# Side-chain swaps in a nanobody against a cupin domain protein

The target was a cupin domain protein from Alphaproteobacteria.

Target sequence: MAYPNFITDFPSLDVPFPEDVVQTAVIRSDAGLVAFFTFLKDFELPPHSHKAQWGTVVEGEVELTIGGEIKTYRPGDSYSIPSGVEHGGKIKAGSRVIDVFEEPDRYPVKG

Starting nanobody, numbered sequentially along the chain: DVQLQASGGGSVQAGGSLRLSCVASQNVFGKGLSGWYRQVPGSQRERVALIDLTLIYYAGSVEGRFTISRDNAKNSIYLQMNNLKPEDSAVYYCRAYDGNDYWGQGTQVTVSS

All structures and effects described here came from computational prediction, not from measurement.

## 1. Positions 53 and 57

The first design swapped L to H at position 53 and Y to L at position 57, both in CDR2. L53 had grazed target S49 and R106, while Y57 lay against target P16, F17 and P18. Predicted binding was reduced, so the starting nanobody remained the reference. No reliable pose emerged to explain why.

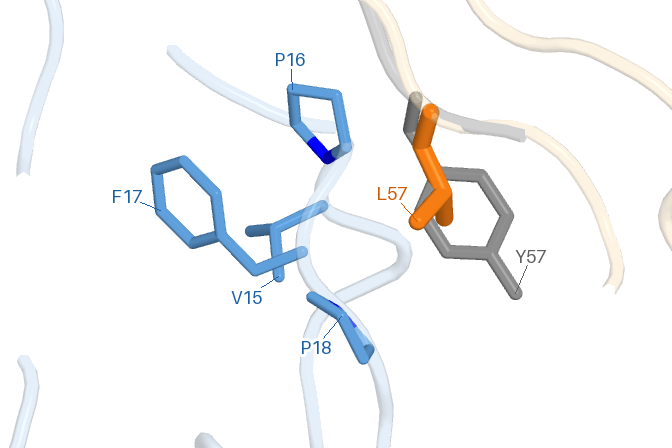
Y to L at position 57 near target P16, F17 and P18, with the old side chain gray, the new orange and the target's residues blue. Only one of the repeated predictions is pictured each time, with dashes for its possible hydrogen bonds; the text goes by what most predictions agree on, which may be fewer bonds.

## 2. Positions 33, 56 and 95

The swaps were L to H at position 33 (CDR1), I to V at 56 and R to K at 95 (CDR3). L33 had contacted target D14, P16 and P108, I56 brushed P16, and R95 formed a salt bridge with D14. Predicted binding fell sharply, with no dependable pose. Histidine may have been too polar between the prolines, or lysine a poor substitute for arginine's forked tip.

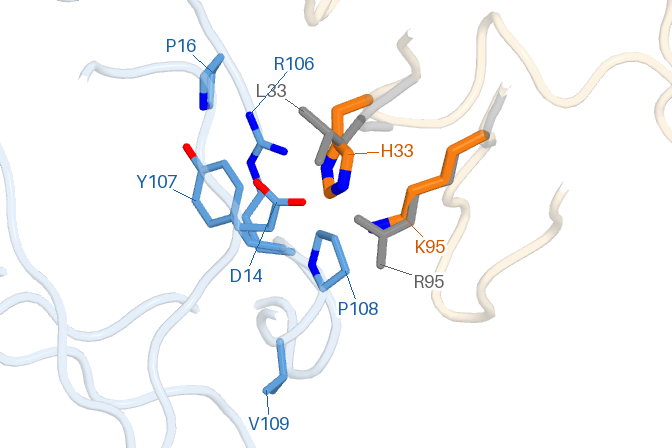
L to H at 33 and R to K at 95, overlaid on the earlier pose, near target D14, P16 and P108.

## 3. Positions 33, 57 and 98

This design took L to Y at position 33, Y to W at 57 and D to N at 98. The first two had flanked target P16, whereas D98 lacked a stable contact. The model made it far less likely to bind. Its placement was uncertain, but two enlarged side chains may have crowded that proline.

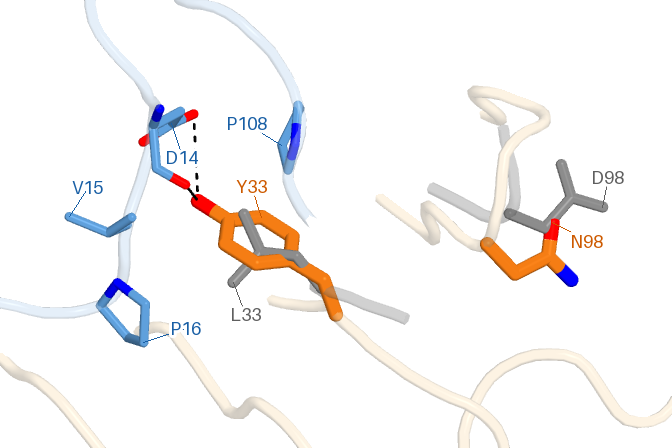
L to Y at 33 and D to N at 98, with target D14, P16 and P108.

## 4. Positions 54, 95 and 99

Next came T to M at position 54, R to H at 95 and G to N at 99. T54 had skimmed target P47 and H48, R95 paired with D14, and G99 grazed D105. The swaps were predicted to weaken binding greatly. No pose was convincing, although a short, mostly neutral histidine would probably forfeit the salt bridge.

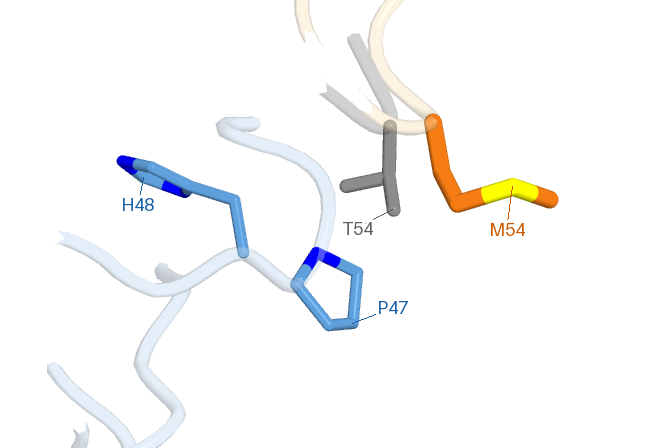
T to M at 54, overlaid on the earlier pose, near target P47 and H48.

## 5. Positions 50 and 56

Two CDR2 residues became aromatic, L to Y at position 50 and I to F at 56. L50 had rested on target P16, which I56 only brushed. The complex was predicted to be strongly destabilized. Its geometry was unresolved, so insufficient room for the rings remained a guess.

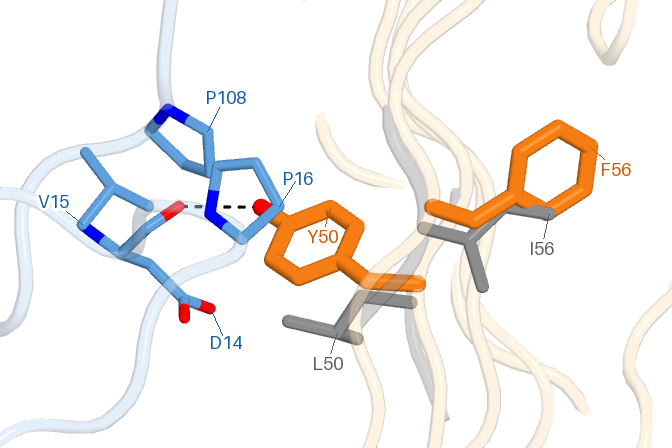
L to Y at 50 and I to F at 56, near target V15 and P16.

## 6. Positions 53, 57 and 98

This design combined L to M at position 53, Y to F at 57 and D to S at 98. Only Y57 had made substantial contact, along target P16 to P18. By the model, binding became less likely. Although both CDR2 swaps were conservative, no trustworthy pose resulted, and the cause was unclear.

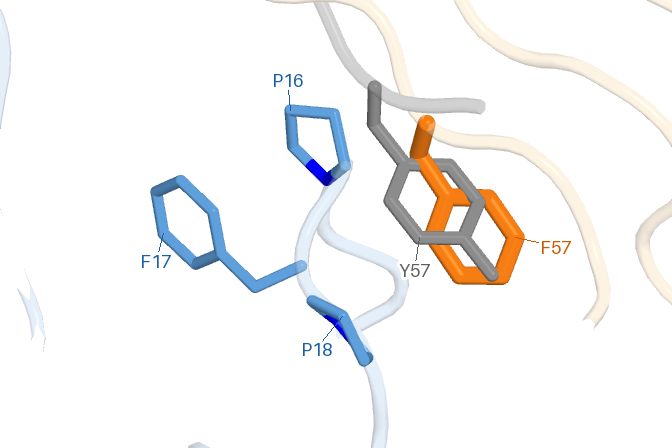
Y to F at 57, beside target P16, F17 and P18.

## 7. Positions 52, 54 and 57

The swaps were D to E at position 52, T to F at 54 and Y to N at 57. D52 had touched target P16 and paired with R106, T54 skimmed P47 and H48, and Y57 covered P16 to P18. Predicted binding was greatly reduced. The pose was indeterminate, but small, polar asparagine seemed ill-suited to covering those nonpolar rings.

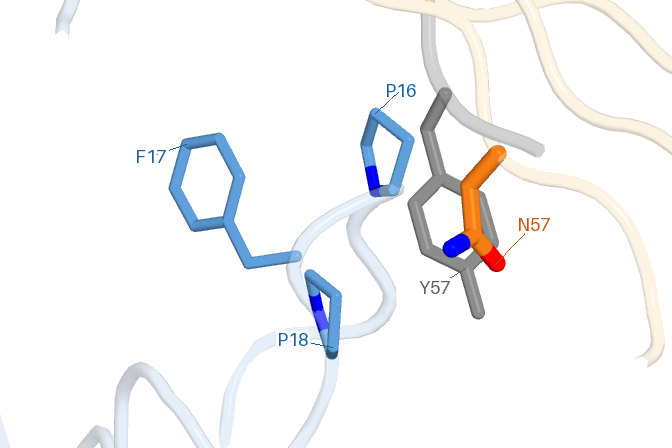
Y to N at 57, beside target P16, F17 and P18.

## 8. Positions 33 and 52

Here the swaps were L to F at position 33 and D to W at 52. L33 had contacted target D14, P16 and P108, while D52 met P16 and formed a salt bridge with R106. The pair was predicted to strengthen binding, and this design became the reference.

The pose shifted, placing F33 against target V15 and P108, and W52 against P16, F17 and L45. Nanobody R47 and L50 gained packing on target V15, as did L53 on P46. Nanobody Y37 and R47 lost their polar links to target D14, and R47 its hydrogen bond to the V15 backbone. Burying nonpolar surface apparently outweighed these losses, though neither swap was tested alone.

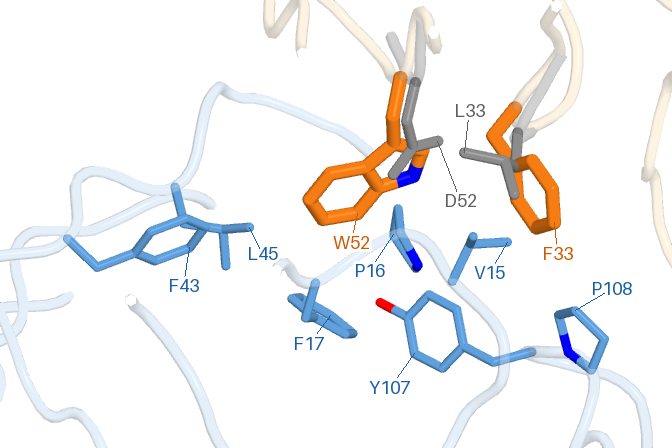
D to W at 52 and L to F at 33, with the old binder overlaid on the new pose, near target P16, F17, L45 and P108.

## 9. Positions 55 and 97

This design swapped L to F at position 55 and Y to N at 97. L55 had leaned on target F43 and P46. Y97 had hydrogen-bonded to the target's D105 backbone and lain against Y107 and P108. Predicted binding dropped steeply, leaving no credible pose. Asparagine probably could not reproduce tyrosine's reach and flat packing surface.

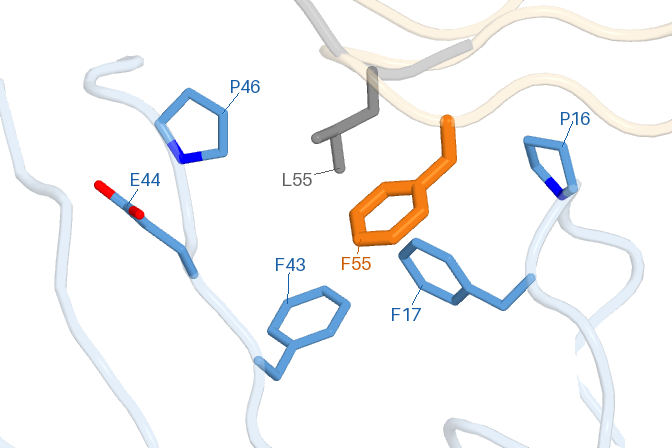
L to F at 55, near target F43 and P46.

## 10. Positions 56 and 57

The next swaps were I to T at position 56 and Y to I at 57. In the reference, I56 had no persistent contact and Y57 reached only target P18. Predicted binding improved, and both swaps entered the reference.

T56 stayed off the target, while I57 spanned target P16, F17 and P18. Nanobody Y37 and R47 regained their links to target D14, and R47 traded packing on V15 for a salt bridge with E19. Compact isoleucine may have let this loop settle more favorably, although T56 could have contributed.

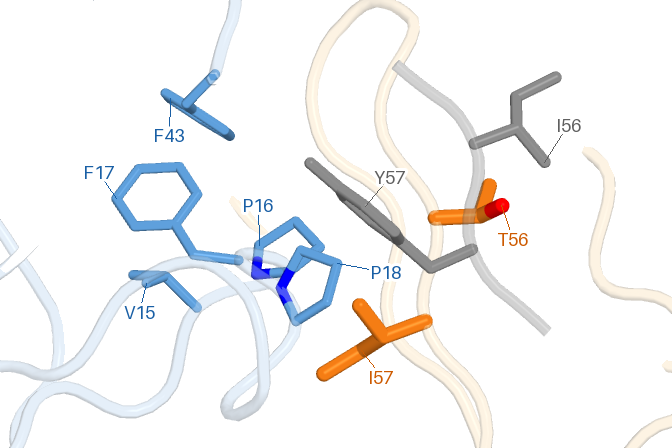
Y to I at 57 and I to T at 56, near target P16, F17 and P18.

## 11. Positions 57 and 95

This design introduced I to L at position 57 and R to N at 95. I57 had covered target P16 to P18, while R95 paired with D14 and touched P108. The model predicted much weaker binding and offered no reliable pose. Losing the charge opposite D14 was a plausible cause, but leucine at 57 had also accompanied the loss in design 1.

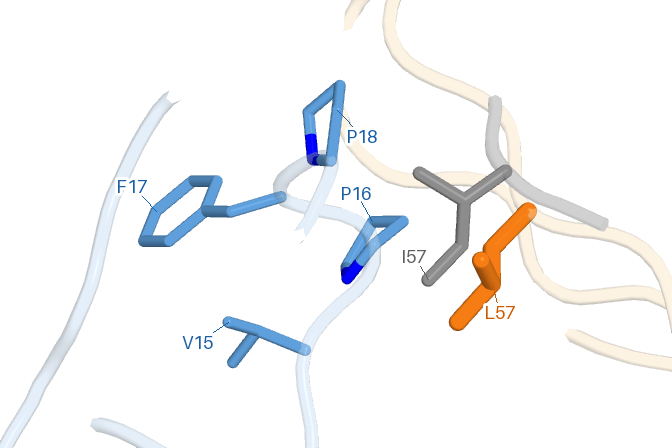
I to L at 57, beside target P16, F17 and P18.

## 12. Positions 54, 55 and 98

The swaps were T to D at position 54, L to M at 55 and D to N at 98. T54 had grazed target P46, L55 lay against F43 and P46, and D98 had no lasting contact. Together they were predicted to stabilize the complex, giving a new reference.

M55 retained only target F43, and neither D54 nor N98 engaged the target steadily. Nanobody R47 lost its salt bridge with target E19, and L53 its contact with H48. These contacts did not explain the gain.

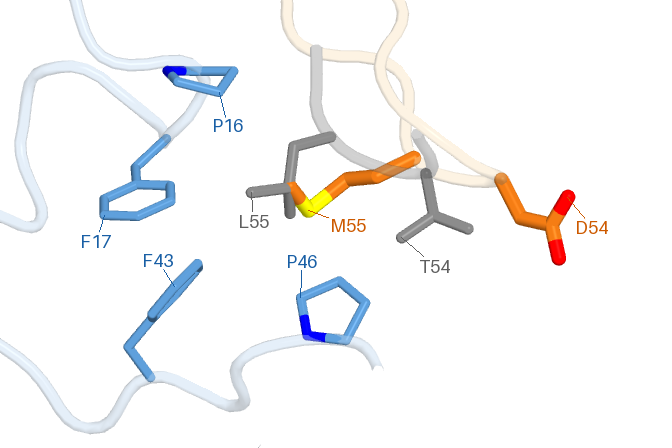
L to M at 55 and T to D at 54, near target F43 and P46.

## 13. Positions 50 and 53

This design took L to Y at position 50 and L to T at 53. L50 had lightly touched target V15 and P16, and L53 rested on P46. It was much less likely to bind, by the model, and could not be placed with confidence. As in design 5, tyrosine at 50 may have been too bulky, while threonine offered P46 less nonpolar surface.

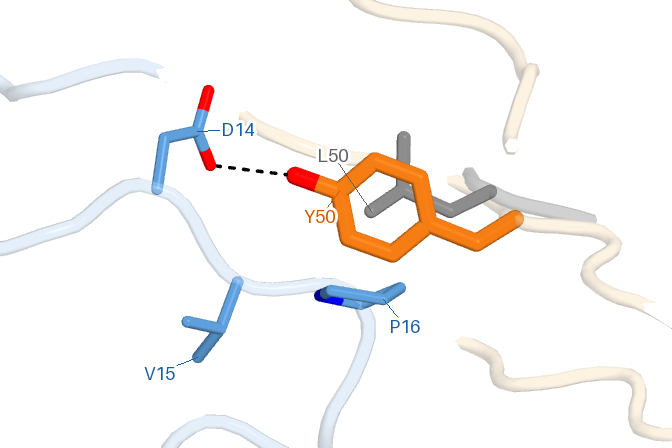
L to Y at 50, near target D14, V15 and P16.

## 14. Positions 57 and 98

Two starting residues returned, with I to Y at position 57 and N to D at 98. I57 had lain along target P16 to P18, and N98 lacked a regular partner. Predicted binding was reduced. Y57 touched the same three residues and D98 stayed clear, so contacts alone could not account for the difference.

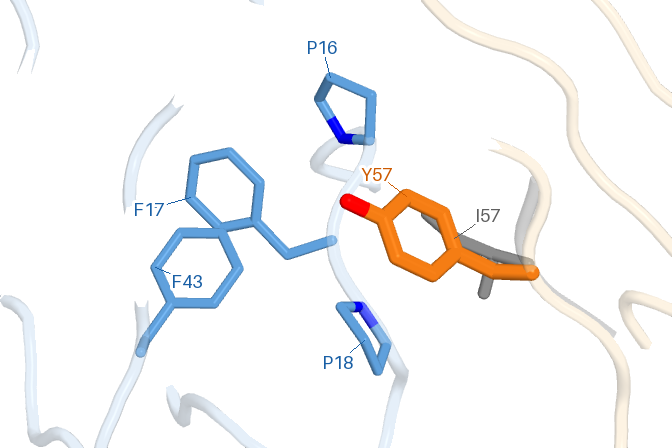
I to Y at 57, beside target P16, F17 and P18.

## 15. Positions 57 and 101

The swaps were I to T at position 57 and D to K at 101 (CDR3). I57 had spanned target P16 to P18, while D101 grazed P108. They were predicted to weaken binding severely.

T57 kept only target P16, and K101 brushed P108 and V109. Nanobody L50 gained packing on target D14 and V15. However, nanobody R47 lost its backbone hydrogen bonds to target V15 and F17 and its packing on E19, and approached the like-charged K110. Poorer nonpolar coverage and charge repulsion probably both mattered.

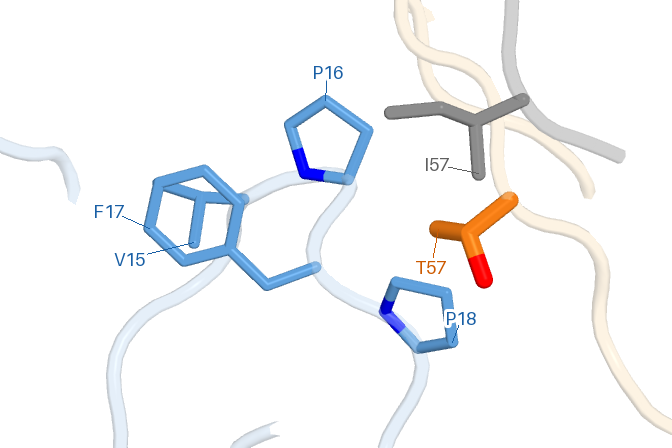
I to T at 57, beside target P16, F17 and P18.

## 16. Positions 57 and 97

This design swapped I to P at position 57 and Y to T at 97. I57 had covered target P16 to P18, while Y97 engaged D105, Y107 and P108. A large loss of binding was predicted, with no settled pose. Proline may have distorted the nanobody backbone, and threonine, like asparagine earlier, lacked tyrosine's ring.

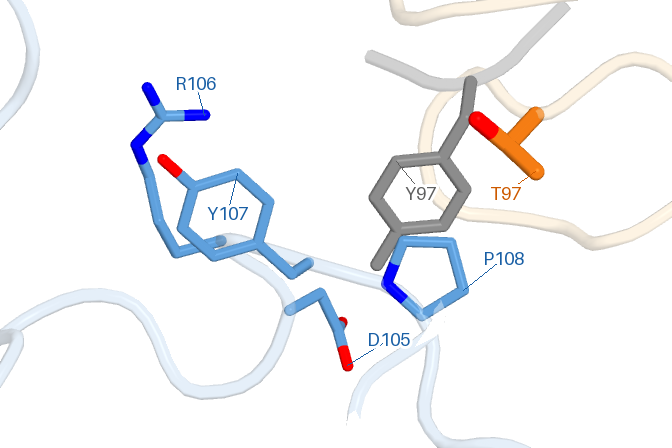
Y to T at 97, near target D105, Y107 and P108.

## 17. Positions 55 and 57

The swaps were M to F at position 55 and I to Y at 57. M55 had contacted target F43, and I57 the stretch from P16 to P18. The pair was predicted to destabilize the complex. F55 met target P46 instead of F43, while Y57 kept isoleucine's partners. Losing F43 may have mattered, but Y57 was also present in design 14, which had declined without F55.

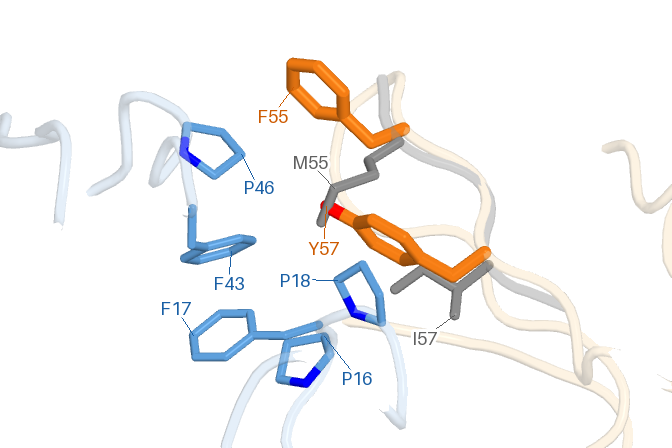
I to Y at 57 and M to F at 55, near target P16, P18, F43 and P46.

## What the predictions favored

Design 12 was the best overall, carrying F33, W52, D54, M55, T56, I57 and N98. Its predicted binding was greatly improved over the start, although the modelled interface was only moderately confident.

Final sequence: DVQLQASGGGSVQAGGSLRLSCVASQNVFGKGFSGWYRQVPGSQRERVALIWLDMTIYAGSVEGRFTISRDNAKNSIYLQMNNLKPEDSAVYYCRAYNGNDYWGQGTQVTVSS

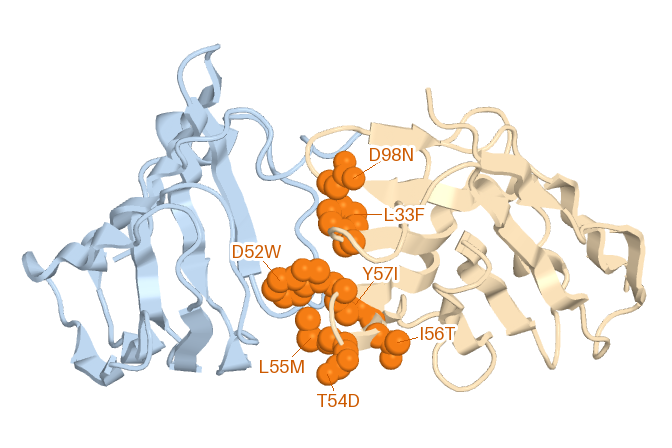
The final complex, with the target pale blue, the nanobody pale orange and side chains differing from the start as orange spheres.

The predictions favored nonpolar coverage of this proline-rich site. Nanobody F33 lay between target P16 and P108, and the broad ring of W52 reached P16, F17, L45, P46 and H48. Aliphatic side chains completed the cover, with nanobody I57 along target P16 to P18, L53 on P46 and M55 on F43.

Polar anchors accompanied this packing. Nanobody R47, R95 and Y37 converged on target D14, with R47 also bonding to the backbone of target V15 and F17. Nanobody Y97 supplied a hydrogen bond to the target's D105 backbone and a ring against Y107 and P108.

Although every design combined swaps, the pattern argued against replacing nanobody R95 or Y97, or placing tyrosine at 50, histidine or tyrosine at 33, or phenylalanine at 55. At position 57, the predictions favored keeping isoleucine and avoiding small polar residues or proline.